Designing a minibinder for an archaeal PEP-utilising enzyme domain

The target is a PEP-utilising enzyme C-terminal domain-containing protein from a Candidatus Bathyarchaeota archaeon: MMLPFVRTLEDFRNAKKIMEEEGLKRGPDFKLWIMCEVPATVLLIDKFVQEGIDGISFGTNDLTMLILGIDRDDASIQEIYDERNLAVLRAMSHVIRVCRENGVTTSICGQAPSNYPEVVEFLVREGAVSMSVNPDKVIETKQLVAGIEQKLILEGMRRMRENNGDPGVFQPRWPK

The starting binder has 63 residues: GIETYVTAEAKSEEAIREALRLLGVDPDDVDIDGVESATLYVSASDDRKLILVYDGREVTLRR

Here is the predicted structure of the unmutated complex.
Amino acid sequence: MMLPFVRTLEDFRNAKKIMEEEGLKRGPDFKLWIMCEVPATVLLIDKFVQEGIDGISFGTNDLTMLILGIDRDDASIQEIYDERNLAVLRAMSHVIRVCRENGVTTSICGQAPSNYPEVVEFLVREGAVSMSVNPDKVIETKQLVAGIEQKLILEGMRRMRENNGDPGVFQPRWPK
Amino acid sequence: GIETYVTAEAKSEEAIREALRLLGVDPDDVDIDGVESATLYVSASDDRKLILVYDGREVTLRR
């Protein structure tokens, strides 16, 4: 189950209560996801994780507009709108890291991974679990992800050699 | 282990068949007749693994 446009903890708790009254409870057969499409969800991510979610998916279109304060009627949207904006990337980075530390799955919906290889690299480096692309981009994106993962491994091996042979903690992007 | 996935949605039986062909899977090997929507999960770390999710079913395919 994916709850769209979750704004407040109270709304989330009320939605959960309704689902539980209807017999829908988190477990092996029922997973609870929320969309991250408003800044409130970013700022409260630790609290949503504490309430109990299995996954979160970024709605990057709405998230970008709301972080940048873009009104749909604003004539300047073409000039300002950019899903690669540092504020948007930092918001996603924060959510991905909090979720990863707590065993919550992160995913991205929308066009950004299809349109921007640099967004794919960002998501891989941050540890997002999945990313949605157009079907004709799947093979290309898979190859890009694999290449980035190998680059990260080689970067870790180089750091190990520069640390005078100390094996140190080599941290691939995926959890152990 | 944890795997990174690249995902895609296909919103018709024809789109599902085309996506499977692009990924090297014969669509006739999968029971998708009359399926109107599916999500494909392609593992970045396992070149041969494809997961197809539709109508609440999960089917793992290997090419």

The site combines a target strand around Met131, a loop leading to Pro135, and a helix bearing Val138, Lys142, Val145 and Glu149. The binder's first strand pairs with the target's backbone through Tyr5 and Thr7, while binder Val42, Ala44 and Asp47 meet the helix. All structures and outcomes here are predictions from a model, and real binding may differ. Each mutant is compared with the baseline, the best design so far.

1. Binder Glu9, in the first strand, only grazes target Pro135. Does an aromatic ring, E9Y, make a difference? Predicted affinity stays about level. Tyr9 finds no lasting contact, suggesting that this position contributes little, and the edit is dropped.

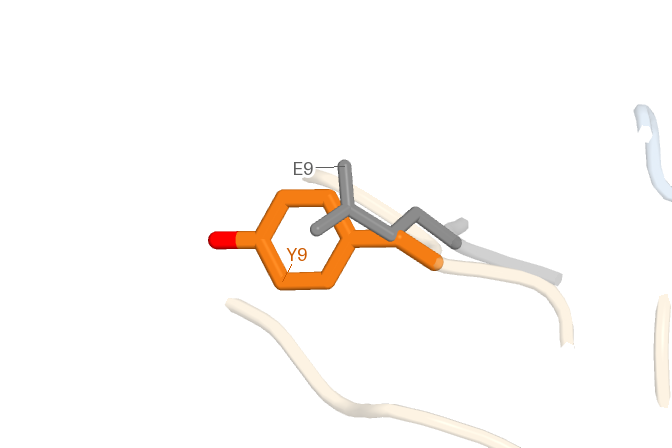
E9Y, with no target residue near enough to draw; close-ups show the old side chain in gray, the new in orange and target residues in blue. Throughout, dashed lines are the polar contacts of just the one model drawn; the text goes by what most predictions agree on, which may be fewer bonds.

2. Binder Thr7 makes backbone hydrogen bonds with target Met131 and Val133, and its side chain also bonds to the Met131 backbone. What does T7F do? The modelled interface improves. Phe7 keeps the strand pairing and lies against target Ser130, Met131 and Ser132, probably burying enough surface to outweigh the lost hydroxyl. T7F joins the baseline.

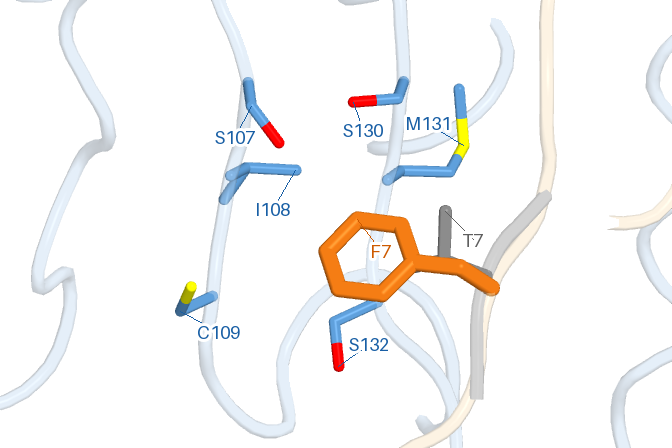
T7F beside target Ser107, Ile108 and Ser130 through Ser132.

3. Binder Leu22, in the helix, rests on target Pro135, and Asp47 forms a salt bridge with target Lys142. How does L22K/D47E fare? Predicted affinity falls sharply, and the model cannot place the binder reliably. Glutamate keeps the charge but may be too long for the bridge, or lysine may replace a useful nonpolar contact. Neither edit is kept.

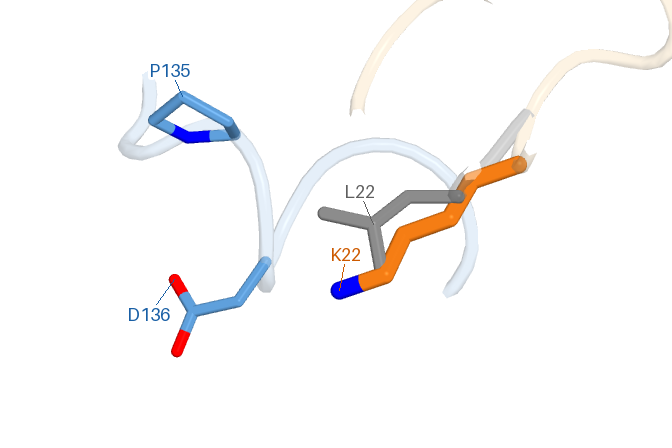
L22K near target Pro135 and Asp136.

4. Binder Ala44 sits against target Val145, in the same loop as the bridging Asp47. What follows from A44T/D47N? The modelled interaction gets much weaker, with no dependable binding position. Asparagine lacks the charge for a salt bridge and threonine may crowd the helix, so either could be responsible. The baseline stands.

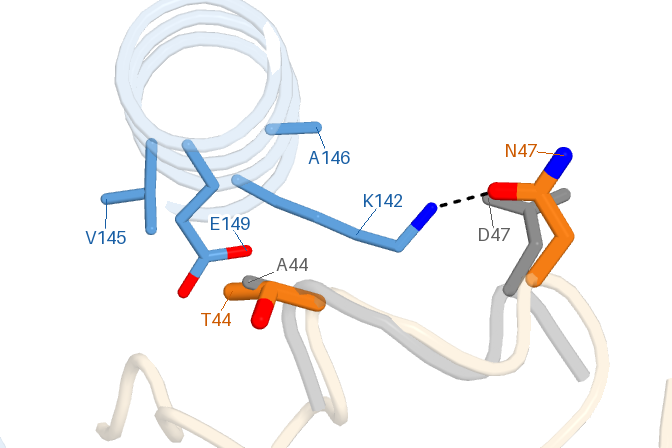
A44T/D47N facing target Lys142, Val145, Ala146 and Glu149.

5. Binder Ala10, further along the first strand, has no stable contact with the target. Does A10L change anything? Predicted affinity rises. Leu10 reaches target Pro135, whose nonpolar ring is a plausible partner for it. Although binder Val6 and Leu23 lose touch with target Val138, A10L is carried forward.

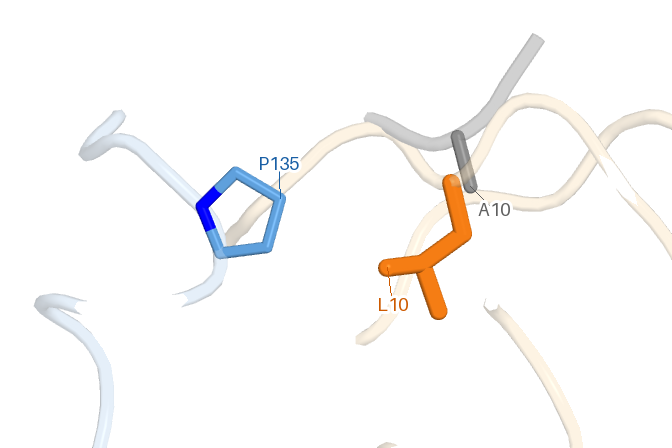
A10L beside target Pro135.

6. Binder Phe7 covers target Ser130 through Ser132, and Ala44 touches target Val145. What happens with F7V/A44P? The modelled interface deteriorates badly, leaving the binder's position uncertain. Valine suits strands but offers less surface than phenylalanine, while proline could distort the loop. Their effects cannot be separated, and both are discarded.

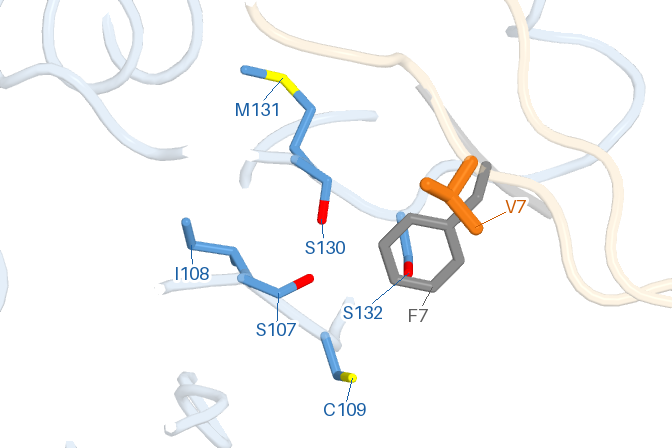
F7V with target Ser107, Ile108 and Ser130 through Ser132.

7. Binder Ile2 touches target Val129, and Val6 nestles against target Val133 and Thr141. How do the polar side chains of I2E/V6S do here? Predicted affinity drops steeply, and no trustworthy complex emerges. Both edits remove hydrophobic surface, a likely cause, though neither can be singled out. The baseline is unchanged.

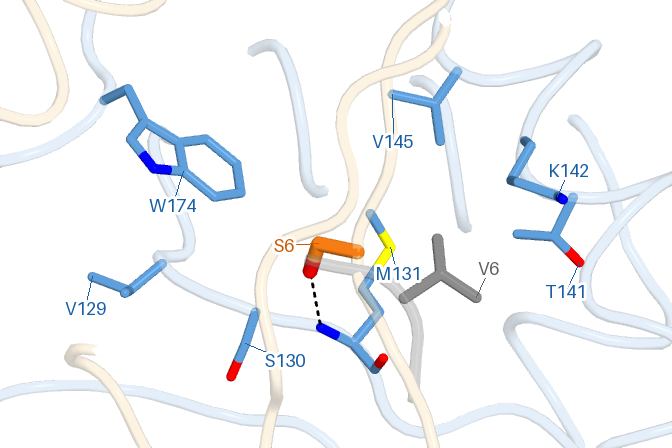
V6S among target Met131, Thr141, Lys142 and Val145.

8. Binder Thr4, just before the first strand, touches target Val145 and hydrogen-bonds to Glu149. What comes of T4I? The modelled interaction becomes far weaker, and the binder's placement is doubtful. Isoleucine keeps the branched shape but lacks the hydroxyl, so the lost bond may matter in this design. Thr4 stays.

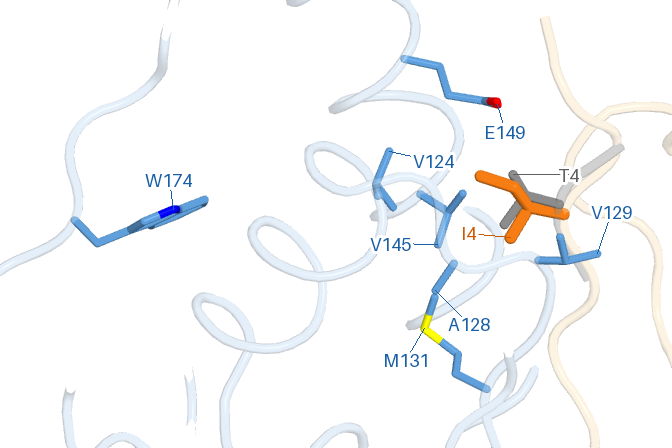
T4I with target Val124, Val145, Glu149 and Trp174.

9. Binder Ile2 lies against target Val129 near the start of the chain. What is the effect of I2P? Predicted affinity hardly moves. Pro2 merely brushes target Glu149, which suggests that this design can do without isoleucine's contact. The edit is not adopted.

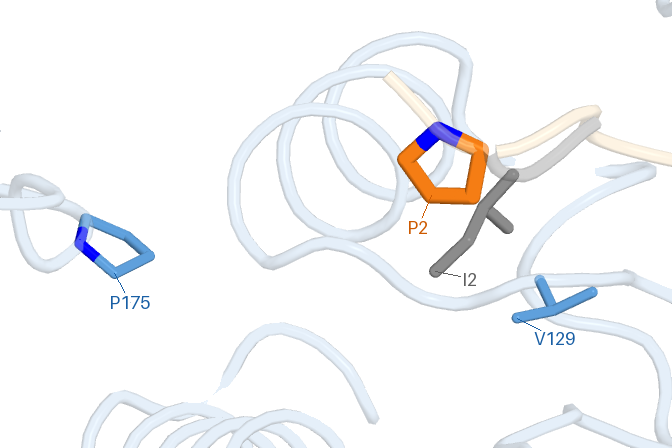
I2P near target Val129 and Pro175.

10. Binder Ala8 presents its methyl group to target Pro135. How does the larger ring of A8F fare? The modelled interface deteriorates severely, with no convincing arrangement of the chains. There is probably too little room here, so a ring could push the paired strands apart. Ala8 remains.

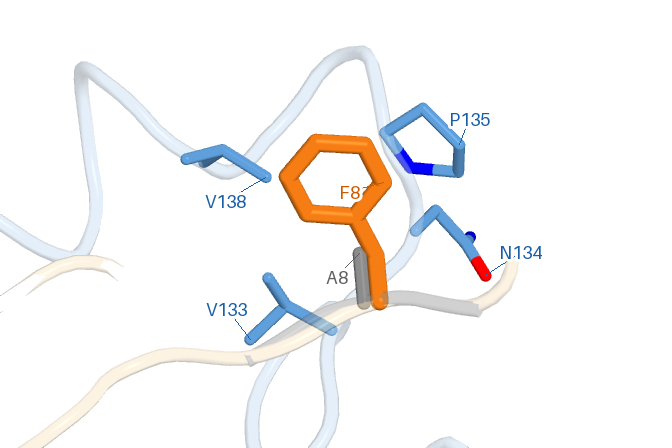
A8F with target Val133, Asn134, Pro135 and Val138.

11. Binder Val6 contacts target Val133 and Thr141, while Phe7 lies along the target strand. What does V6D/F7H bring? Predicted affinity falls a long way, and the model settles on no reliable complex. Burying aspartate is generally costly, and histidine is more polar than phenylalanine. Both mutants that make position 6 polar lose, but each has a second edit. The baseline holds.

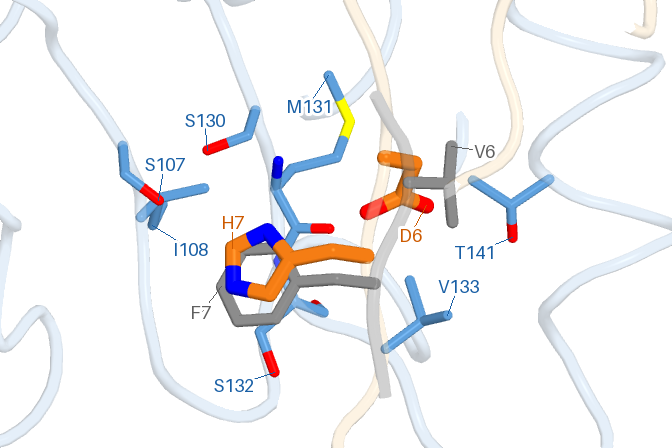
V6D/F7H laid onto the earlier design's pose, with target Ser130 through Val133 and Thr141.

12. In this baseline, binder Leu22 only skims target Ile139, and Ser43, in the second strand, just reaches target Lys142. Where does L22R/S43P lead? The modelled interaction gets stronger. Arg22 lightly touches target Asp136 and Ile139, and Pro43 stays at the fringe of Lys142. These faint contacts do not explain the gain, though charge attraction to Asp136 or a stiffer backbone might contribute. Both edits enter the baseline.

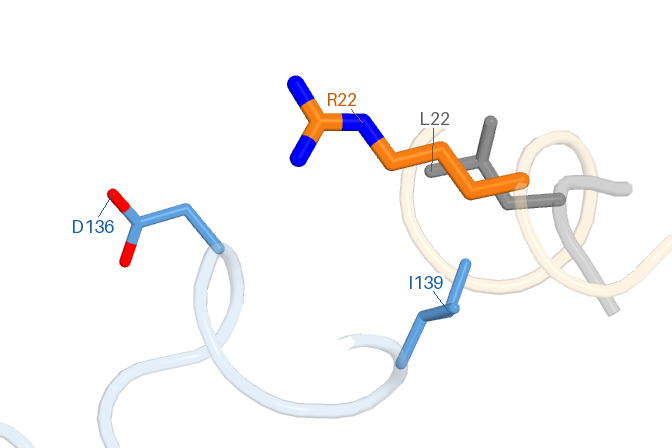
L22R near target Asp136 and Ile139.

13. Binder Ile2 meets target Val129, and Ala8 meets target Pro135. What results from the aromatic pair I2F/A8Y? Predicted affinity falls heavily, and the binder has no credible placement. Tyr8 is the likelier cause, since phenylalanine there is enough for a similar loss, but Phe2 is not tested alone. Neither is retained.

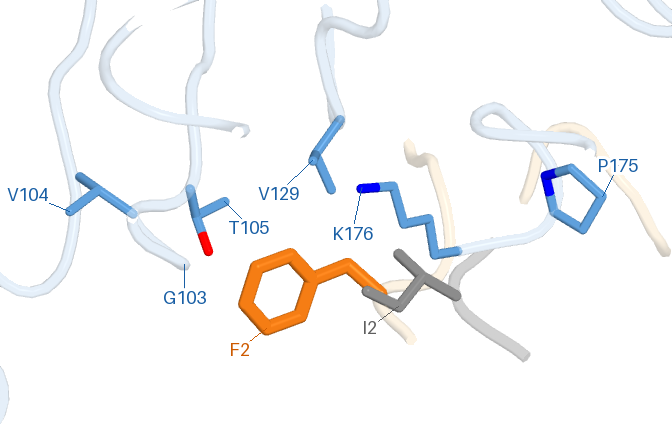
I2F laid onto the earlier design's pose, near target Val129, Pro175 and Lys176.

14. Binder Thr4 still touches target Val145 and bonds to Glu149. How does T4I behave now that Arg22 and Pro43 are present? The modelled interaction weakens, though less drastically than in mutant 8. Ile4 contacts target Val124, Val145 and Glu149, but in this setting the added packing apparently does not repay the missing hydrogen bond. Thr4 is kept.

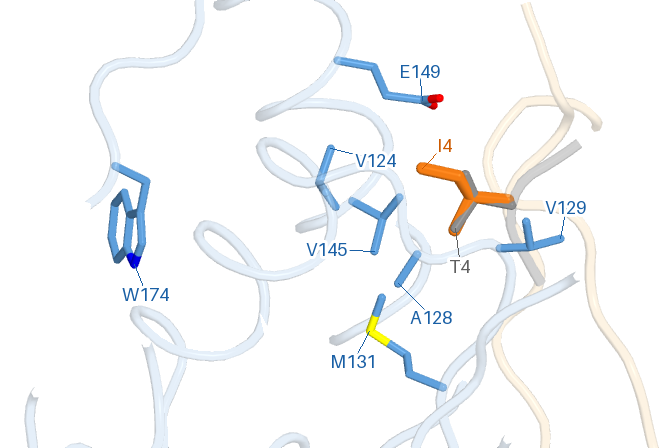
T4I among target Val124, Met131, Val145 and Glu149.

15. Binder Glu3 and Asp46, both in loops, make glancing contact with target Val129 and Lys142 respectively. What does E3H/D46E do? The modelled interface deteriorates. The binder shifts: His3 hydrogen-bonds to target Glu149, Thr4 gains bonds to target Ala128 and Glu149, and Glu46 has no persistent partner. Meanwhile binder Val42 leaves Val138, Ala44 leaves Val145, and the Asp47 bridge to Lys142 breaks. The new bonds seem a poor trade for this grip on the helix, and the mutant is set aside.

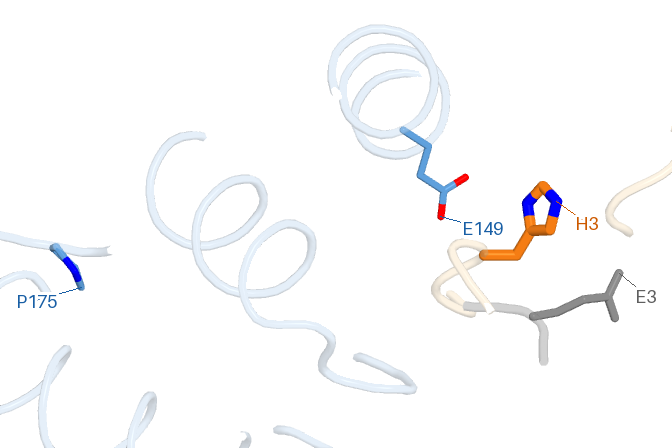
E3H near target Glu149 and Pro175.

16. Binder Ile2 touches target Val129, and Thr4 meets target Val145 and Glu149. What happens when I2P/T4I changes both? Predicted affinity rises, and the pair is kept. Pro2 rests on Val129, and Ile4 contacts target Val124, Val145 and Glu149. Only Pro2 distinguishes this from mutant 14, yet I2P alone changes little in an earlier baseline, so the edits appear to depend on each other. Proline may restrain the chain so that isoleucine's packing pays off, although the contacts do not establish this.

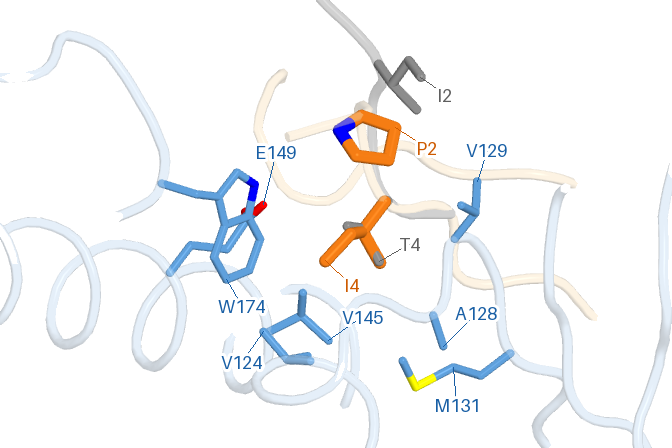
I2P/T4I with target Val124, Val129, Val145 and Glu149.

The best design is mutant 16, which carries I2P/T4I/T7F/A10L/L22R/S43P. Its interface is confidently modelled, and its predicted affinity is far above that of the starting binder.

Its sequence is: GPEIYVFAELKSEEAIREALRRLGVDPDDVDIDGVESATLYVPASDDRKLILVYDGREVTLRR

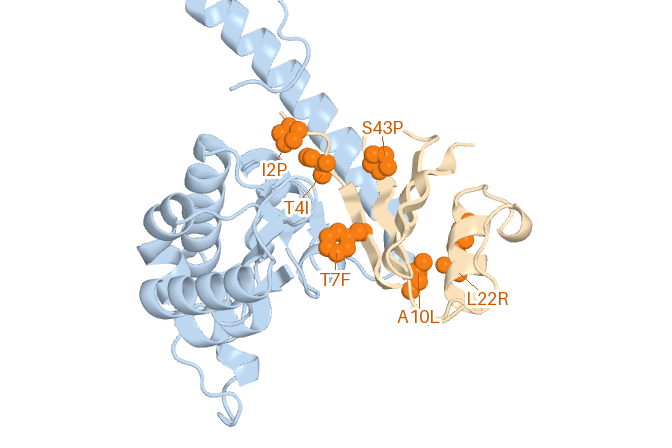
The final complex, with the target pale blue, the binder pale orange and side chains that differ from the start as orange spheres.

For this target, the predictions favor a binder strand whose positions 5 and 7 pair with the backbone of target Val129, Met131 and Val133. They favor phenylalanine at 7 over target Ser130 through Ser132, nonpolar valine at 6 against Val133 and Thr141, and a small alanine at 8 with a longer leucine at 10 around Pro135. Position 4 suits threonine's hydrogen bond to target Glu149, or isoleucine when proline occupies position 2.

Along the target helix, the preferred design keeps binder Leu23 on Ile139, Val42 on Val138 and Lys142, Ala44 on Val145, and Asp47 bridged to Lys142. Binder Arg22 and Pro43 are favored as a pair. The predictions argue against aromatic rings at 8 and against gaining hydrogen bonds at the expense of helix contacts. Polar residues at 6 and replacements for Phe7, Ala44 or Asp47 also look risky, though that evidence comes only from combined edits.